# Substitutions in a minibinder against a putative halobacterial transposase

Target, a putative transposase from Halobacteria (possibly one domain): MQEADLQPASDASPDHVALDETVIRINGQQFWLYAAVDPETNKFLHLRLFTTTTTALTQQFLRELQEKHDVEDAVFLVDHAQHLAAALHRAGLRFQTVRHGNRNAVERVFREIKRRTSSFSNSFSHVDPETAETWLQAFAVWWNSLN

Starting binder: SREEFRRLLRELHRLMRELAAIAAERGETGLAESFLELADEAMEQIHIDNPTPELIRQVKQLIRREKRLIKKANQ

Modelled complex:
């Protein structure tokens, strides 16, 4: 079953890429959300939801980002996540660690996703991964359209 | 075209409301409310005069996925 491209954009050439991952909980299930955002336009460049987090999945996320966008000259902005920095280094991508207190475009996106999905956790029902992925895709499409 | 885009948005809005209704019937009130928010946001796009081909493609993909979810829920 091959899905069409679920990502919000392609062929961008950003100067900076805010890259991060977070855990979201939907009805008691943990998901690992990876996001790449252009902080100048506030648009999603790439978004993936995984049921686990591994070095291989982090590398896969970066390969997909590189295939879709011209990011070779971009500076990636990461928080203190060693595995993201290591993956960026292996990919030959430039990065800079941003400290607490600096606003981060990806943090805003994660905060809004967590705000909207927090009400899922008050339900006794389970949300299946396909529903969660569809919700996230719709959210990302509207987020990019509004900016 | 703008007319096609608006037709797709209205269909997507209907599907999102149907997914919300399915979620509500299952006691998943938070999920239901979140799909209703997405449906409202779909209608906000109706004023775009020149939607990009990429945006049109993405709306078509969402419609396809949501129809699949609804079909699966009715099994």

All structures and binding effects here are computed by a model, not measured.

## Glutamate in place of Gly30, tyrosine in place of Gln45

Problem: With the starting binder as template, how do these helix 2 substitutions fare?

Solution: Predicted binding is much weaker. Glu30 reaches target Asn27 and Ser118, and Tyr45 adds packing against target Leu146, but binder Leu38 loses its backbone hydrogen bond to target Trp142. The template stays, changing only when a mutant improves on it.

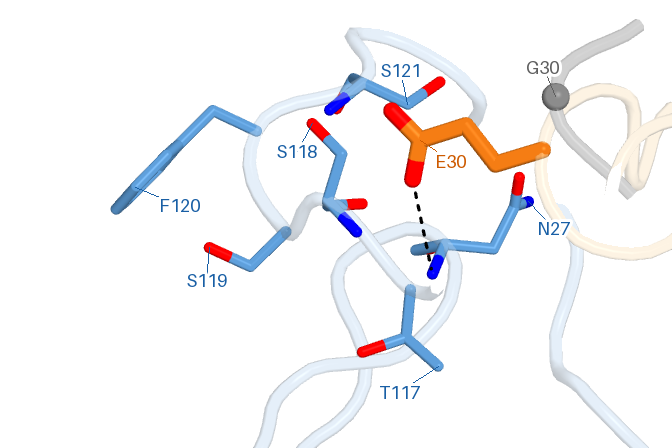
Glutamate (orange) in place of Gly30 (gray), with target Asn27 and Ser118 (blue). Throughout, dashed lines are the polar contacts of just the one model drawn; some don't hold up in repeat predictions, and the text doesn't count them.

## Phenylalanine in place of Leu31, arginine in place of Lys72

Problem: What do conservative substitutions in binder helices 2 and 3 do?

Solution: They are predicted to impair binding greatly. Phe31 adds target Trp135 to its contacts, and Arg72 keeps the salt bridge to target Glu130. However, binder Leu9 and Met16 leave target Trp142, suggesting a disturbed fit.

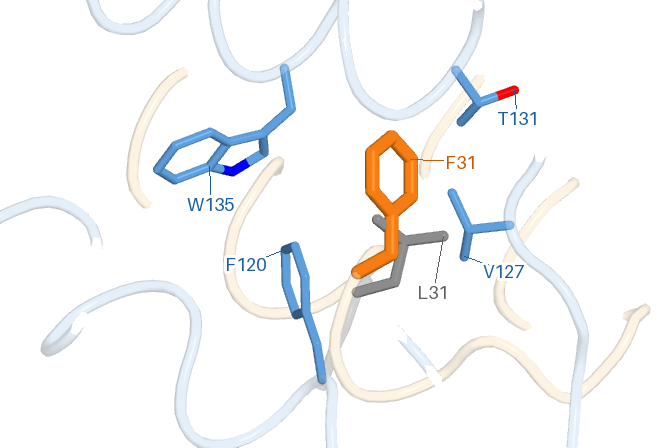
Phenylalanine in place of Leu31, with target Phe120, Thr131 and Trp135.

## Aspartate in place of Glu28, glutamate in place of Gln61 and Arg68

Problem: Do these acids suit the binder's first loop and helix 3?

Solution: This mutant is a far poorer predicted binder. Asp28 touches target Ser125, but Glu61 trades two hydrogen bonds for likely repulsion from target Asp5, and position 68 loses its salt bridge to target Glu130.

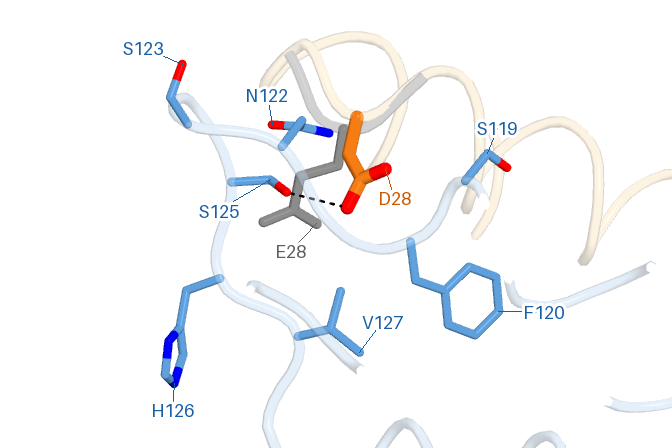
Aspartate in place of Glu28, with target Ser125 and His126.

## Isoleucine in place of Gln58, lysine in place of Gln61

Problem: Are these glutamines in binder helix 3 replaceable?

Solution: The pair is computed to be highly unfavorable. Ile58 preserves packing against target Pro8 and Val141, but Lys61 lacks glutamine's hydrogen bonds to target Asp5 and Gln137, a plausible cost.

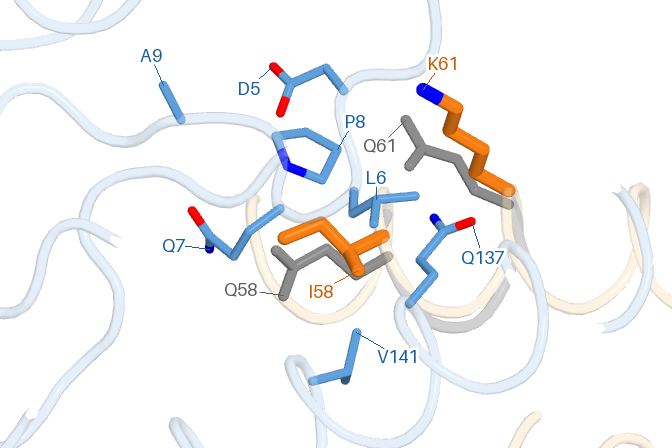
Isoleucine and lysine in place of Gln58 and Gln61, with target Asp5 and Val141.

## Lysine in place of Met16, tyrosine in place of Arg26, asparagine in place of Leu69

Problem: How do binder helices 1 and 3 take these substitutions?

Solution: Predicted binding is far weaker, and the mutant cannot be placed reliably. Met16 lay against target Trp142, and Leu69 against target Glu130, Thr131 and Thr134, so polar replacements may spoil that packing. Arg26 had no stable contact.

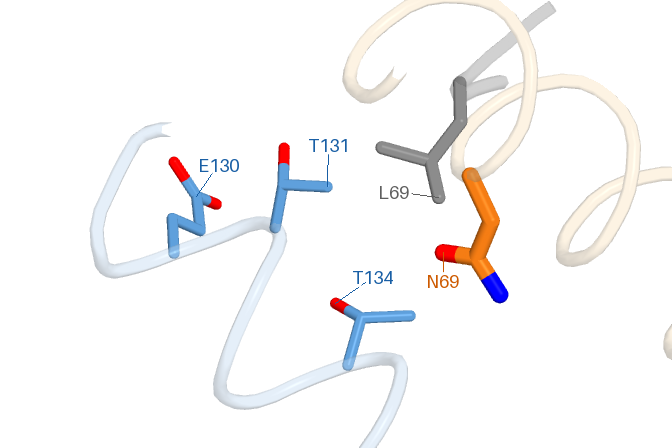
Asparagine in place of Leu69, with target Glu130, Thr131 and Thr134.

## Glutamine in place of Ala42, leucine in place of Gln58, serine in place of Arg65

Problem: What follows from reshaping binder helices 2 and 3?

Solution: This is predicted to weaken binding sharply. Serine loses arginine's salt bridge to target Glu133 and hydrogen bond to target Thr134. Gln42 and Leu58 still touch the target, but the binder shifts and helix 1 leaves target Trp142.

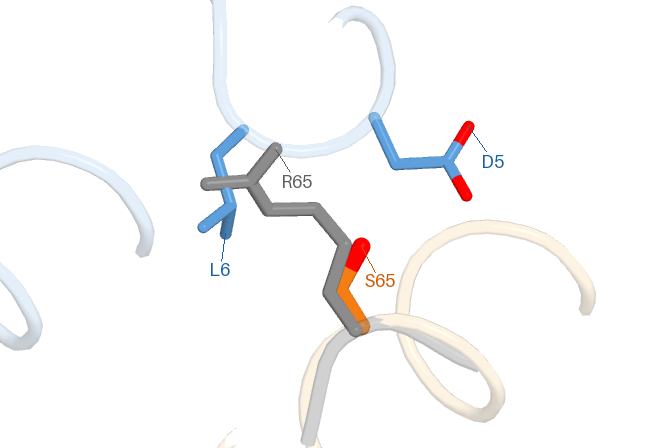
Serine in place of Arg65, overlaid, with target Asp5 and Leu6.

## Tyrosine in place of Phe5, glycine in place of Ser34, arginine in place of Lys72

Problem: What does one substitution in each binder helix do?

Solution: The mutant is a better predicted binder and becomes the template. Gly34 hydrogen-bonds to target Trp135 through its backbone, and the binder's first loop gains contacts with target Ser125, Val127 and Asp128, though three hydrogen bonds disappear elsewhere. Tyr5 grazes target Trp142, and Arg72 keeps the bridge to target Glu130. Removing serine's side chain may allow a closer approach, but its contribution is not isolated.

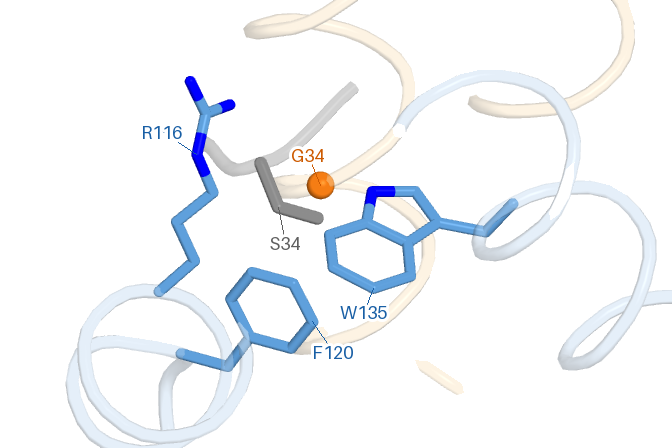
Glycine in place of Ser34, with target Arg116, Phe120 and Trp135.

## Methionine in place of Glu41, tyrosine in place of Leu62

Problem: What if binder helix 2 loses a charge and helix 3 gains a ring?

Solution: Predicted binding is much weaker, with no dependable placement. Methionine cannot keep the salt bridge to target Arg116, and tyrosine may overfill leucine's site against target Gln137, Ala138 and Val141.

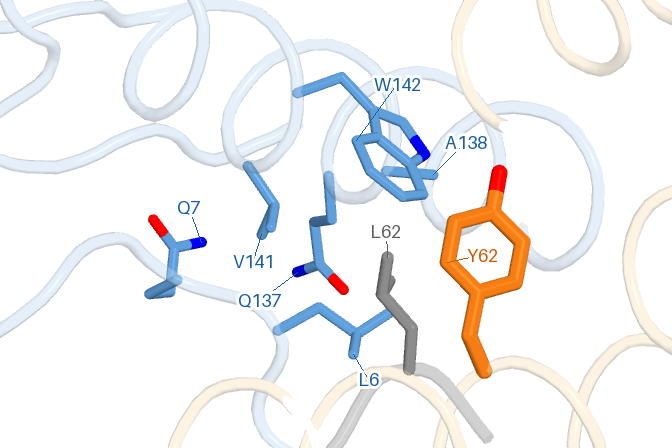
Tyrosine in place of Leu62, with target Gln137, Ala138 and Val141.

## Glutamate in place of Gly30, leucine in place of Phe35

Problem: How does redistributing bulk along binder helix 2 fare?

Solution: It is computed to be very unfavorable. Glu30 meets target Phe120 but gives up glycine's backbone hydrogen bond to target Asn27. The smaller Leu35 retains target Trp135 while losing Thr131 and Thr134.

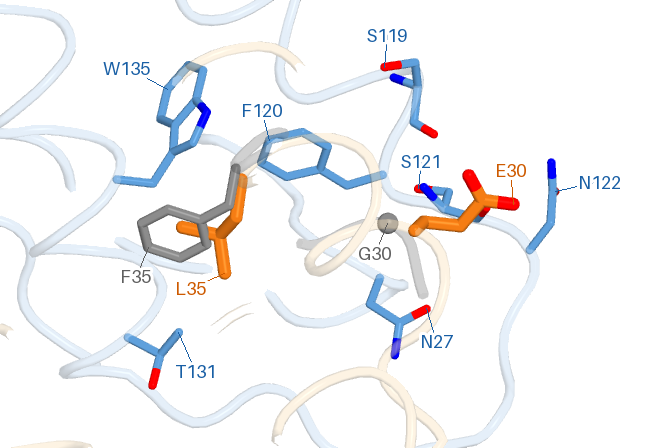
Glutamate and leucine in place of Gly30 and Phe35, with target Phe120 and Trp135.

## Glutamine in place of Leu12, glutamate in place of Thr29, tyrosine in place of Leu38

Problem: Does added polarity suit binder helices 1 and 2?

Solution: The mutant is a much poorer predicted binder. Tyr38 adds hydrogen bonds to the target backbone, but Gln12 leaves target Trp142 and Glu29 finds no partner. Binder Gly34 also loses its bond to target Trp135, perhaps displaced by the nearby tyrosine.

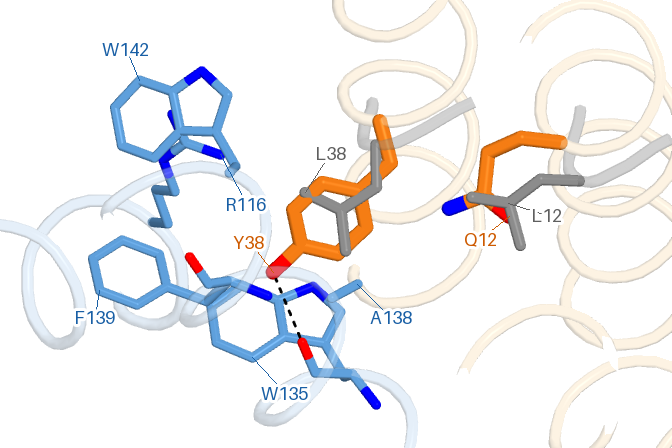
Tyrosine and glutamine in place of Leu38 and Leu12, with target Trp135 and Trp142.

## Leucine in place of Gln61, phenylalanine in place of Leu62, lysine in place of Arg68

Problem: What comes of a more hydrophobic binder helix 3?

Solution: These substitutions are predicted to impair binding severely, leaving the binder's position uncertain. Gln61 touched target Gln7, while Arg68 had no lasting partner. A second ring at position 62 again suggests crowding near target Ala138, though neither is tested alone.

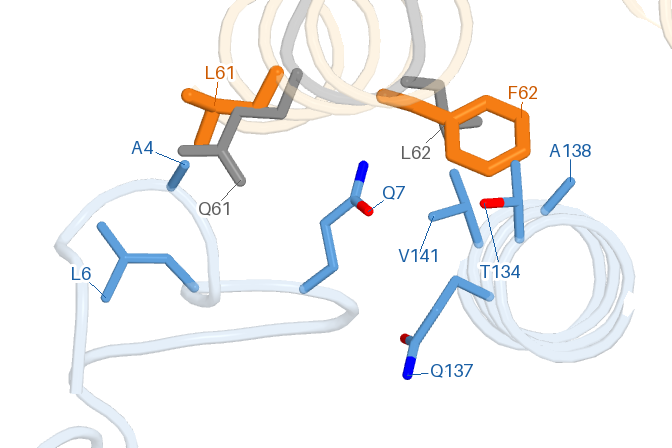
Phenylalanine and leucine in place of Leu62 and Gln61, overlaid, with target Gln7 and Ala138.

## Phenylalanine in place of Leu31, lysine in place of Ile48

Problem: How does a ring in binder helix 2 combine with a charge in the following loop?

Solution: Predicted binding is stronger, and this mutant becomes the template. Phe31 keeps leucine's packing against target Ile26, Thr131, Ala132 and Trp135, adding Phe120 and Val127, although first-loop contacts are lost. Unlike isoleucine, Lys48 hydrogen-bonds to the backbone of target Ser145. Phe31 appeared earlier in an unfavorable mutant that still had Ser34, so Gly34 may make room for it, or Lys48 may supply the gain.

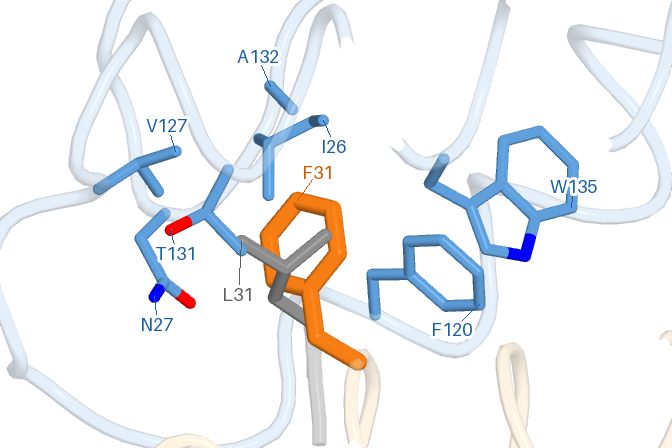
Phenylalanine in place of Leu31, with target Ile26, Phe120 and Val127.

## Histidine in place of Leu19, tyrosine in place of Phe31, asparagine in place of Leu69

Problem: What if each binder helix gains a polar group?

Solution: The combination is computed to be strongly unfavorable. His19 and Asn69 both reach target Thr131, but Tyr31 loses target Ile26, Ala132 and Trp135. Its hydroxyl probably suits this largely nonpolar pocket poorly.

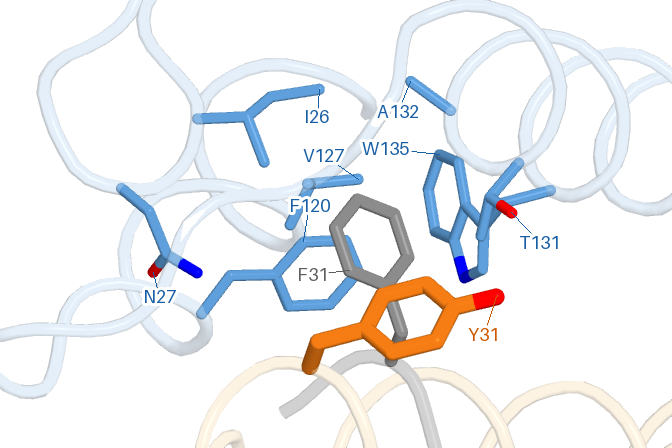
Tyrosine in place of Phe31, with target Ile26, Ala132 and Trp135.

## Phenylalanine in place of Gly34, tyrosine in place of Glu54, threonine in place of Arg65

Problem: How do binder helices 2 and 3 respond to more rings and fewer charges?

Solution: Predicted binding is far weaker. Phe34 meets target Arg116, Phe120 and Phe139, but the binder shifts, plausibly pushed by that ring. Tyr54 and Thr65 change partners, and binder Phe31 loses target Val127 and Thr131.

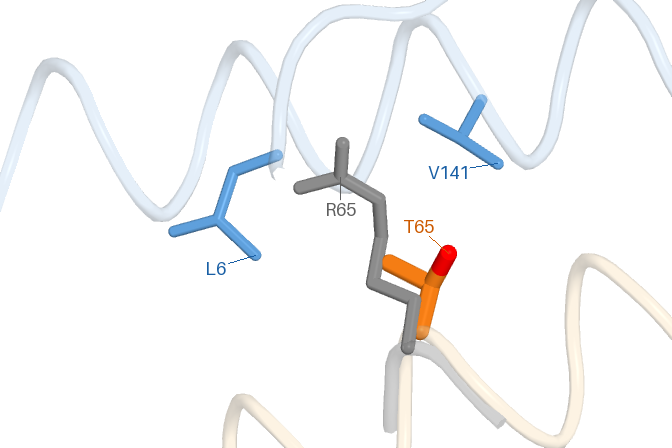
Threonine in place of Arg65, overlaid, with target Leu6 and Val141.

## Phenylalanine in place of Leu55, aspartate in place of Glu66

Problem: What does resizing two side chains in binder helix 3 do?

Solution: It is predicted to weaken binding. Phe55 gains target Val141 and Trp142 but leaves Asn144, which also loses its hydrogen bond with binder Gln58. Asp66, like glutamate, only brushes the target.

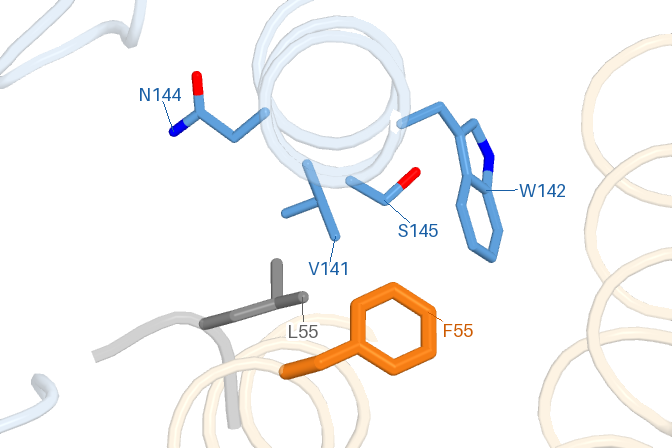
Phenylalanine in place of Leu55, with target Trp142 and Asn144.

## Histidine in place of Phe35, aspartate in place of Lys48, glutamate in place of Pro53

Problem: How do substitutions in binder helices 2 and 3 and their connecting loop fare?

Solution: The result is a far poorer predicted binder. His35 loses target Thr131 and Thr134, Asp48 loses the hydrogen bond to target Ser145, and Glu53 finds no partner. Binder Phe31 also sheds part of its pocket packing.

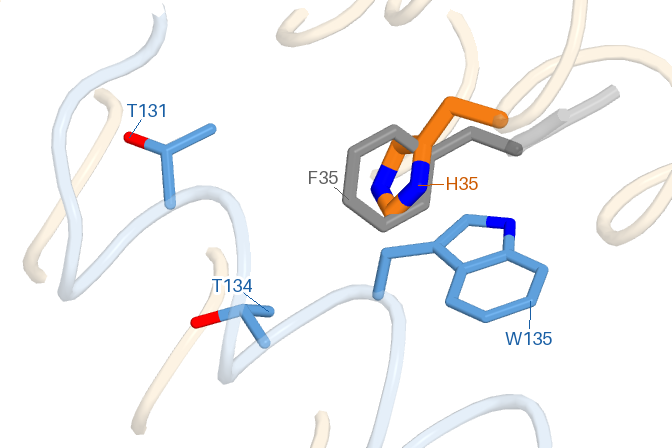
Histidine in place of Phe35, with target Thr131, Thr134 and Trp135.

## Arginine in place of Lys48, glutamate in place of Arg57

Problem: What if the binder keeps a loop charge and reverses one in helix 3?

Solution: Predicted binding is essentially unchanged, so the template stays. Arg48 preserves the hydrogen bond to target Ser145. Glu57 loses the salt bridge to target Asp11, suggesting that bridge contributes little.

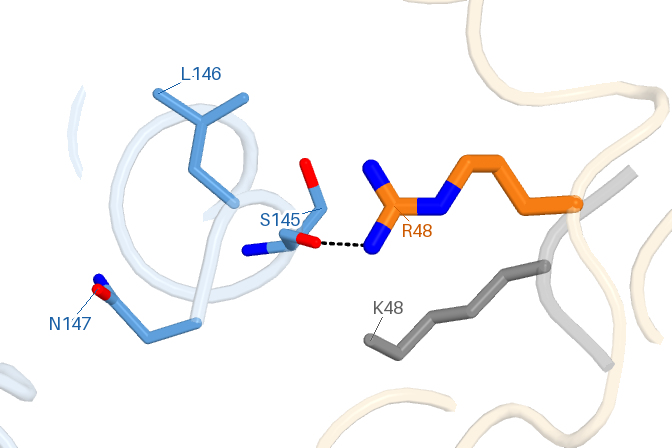
Arginine in place of Lys48, with target Ser145, Leu146 and Asn147.

## What this target wants

The best predicted binder carries Tyr5, Phe31, Gly34, Lys48 and Arg72: SREEYRRLLRELHRLMRELAAIAAERGETGFAEGFLELADEAMEQIHKDNPTPELIRQVKQLIRREKRLIKRANQ

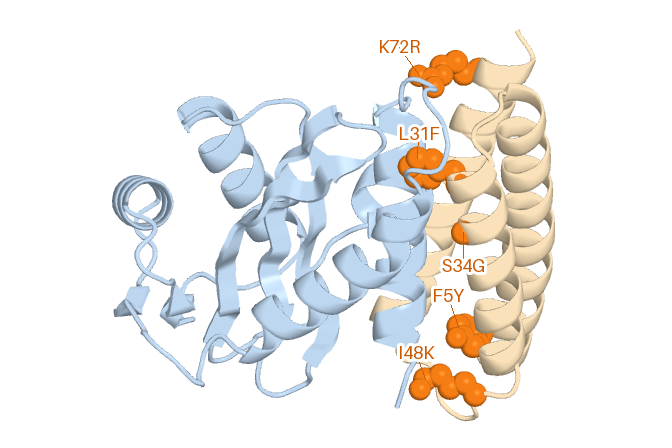
The final complex, target pale blue and binder pale orange, with substituted side chains as orange spheres.

The predictions favor a hydrophobic binder face along the target helix bearing Trp135 and Trp142. On the binder, this means phenylalanine at 31 and 35, leucine at 38, 55, 62 and 69, and glycine at 30 and 34, where the backbone approaches the target. Around this core, they favor glutamates at 37 and 41 facing target Arg116, lysine or arginine at 48 reaching target Ser145, and a positive charge at 72 beside target Asp128 and Glu130.

They disfavor bulk at binder positions 30 and 34, rings at 38, 55 and 62, and polar groups at 31, 35 and 69. Because every mutant combines substitutions, these preferences remain inferences.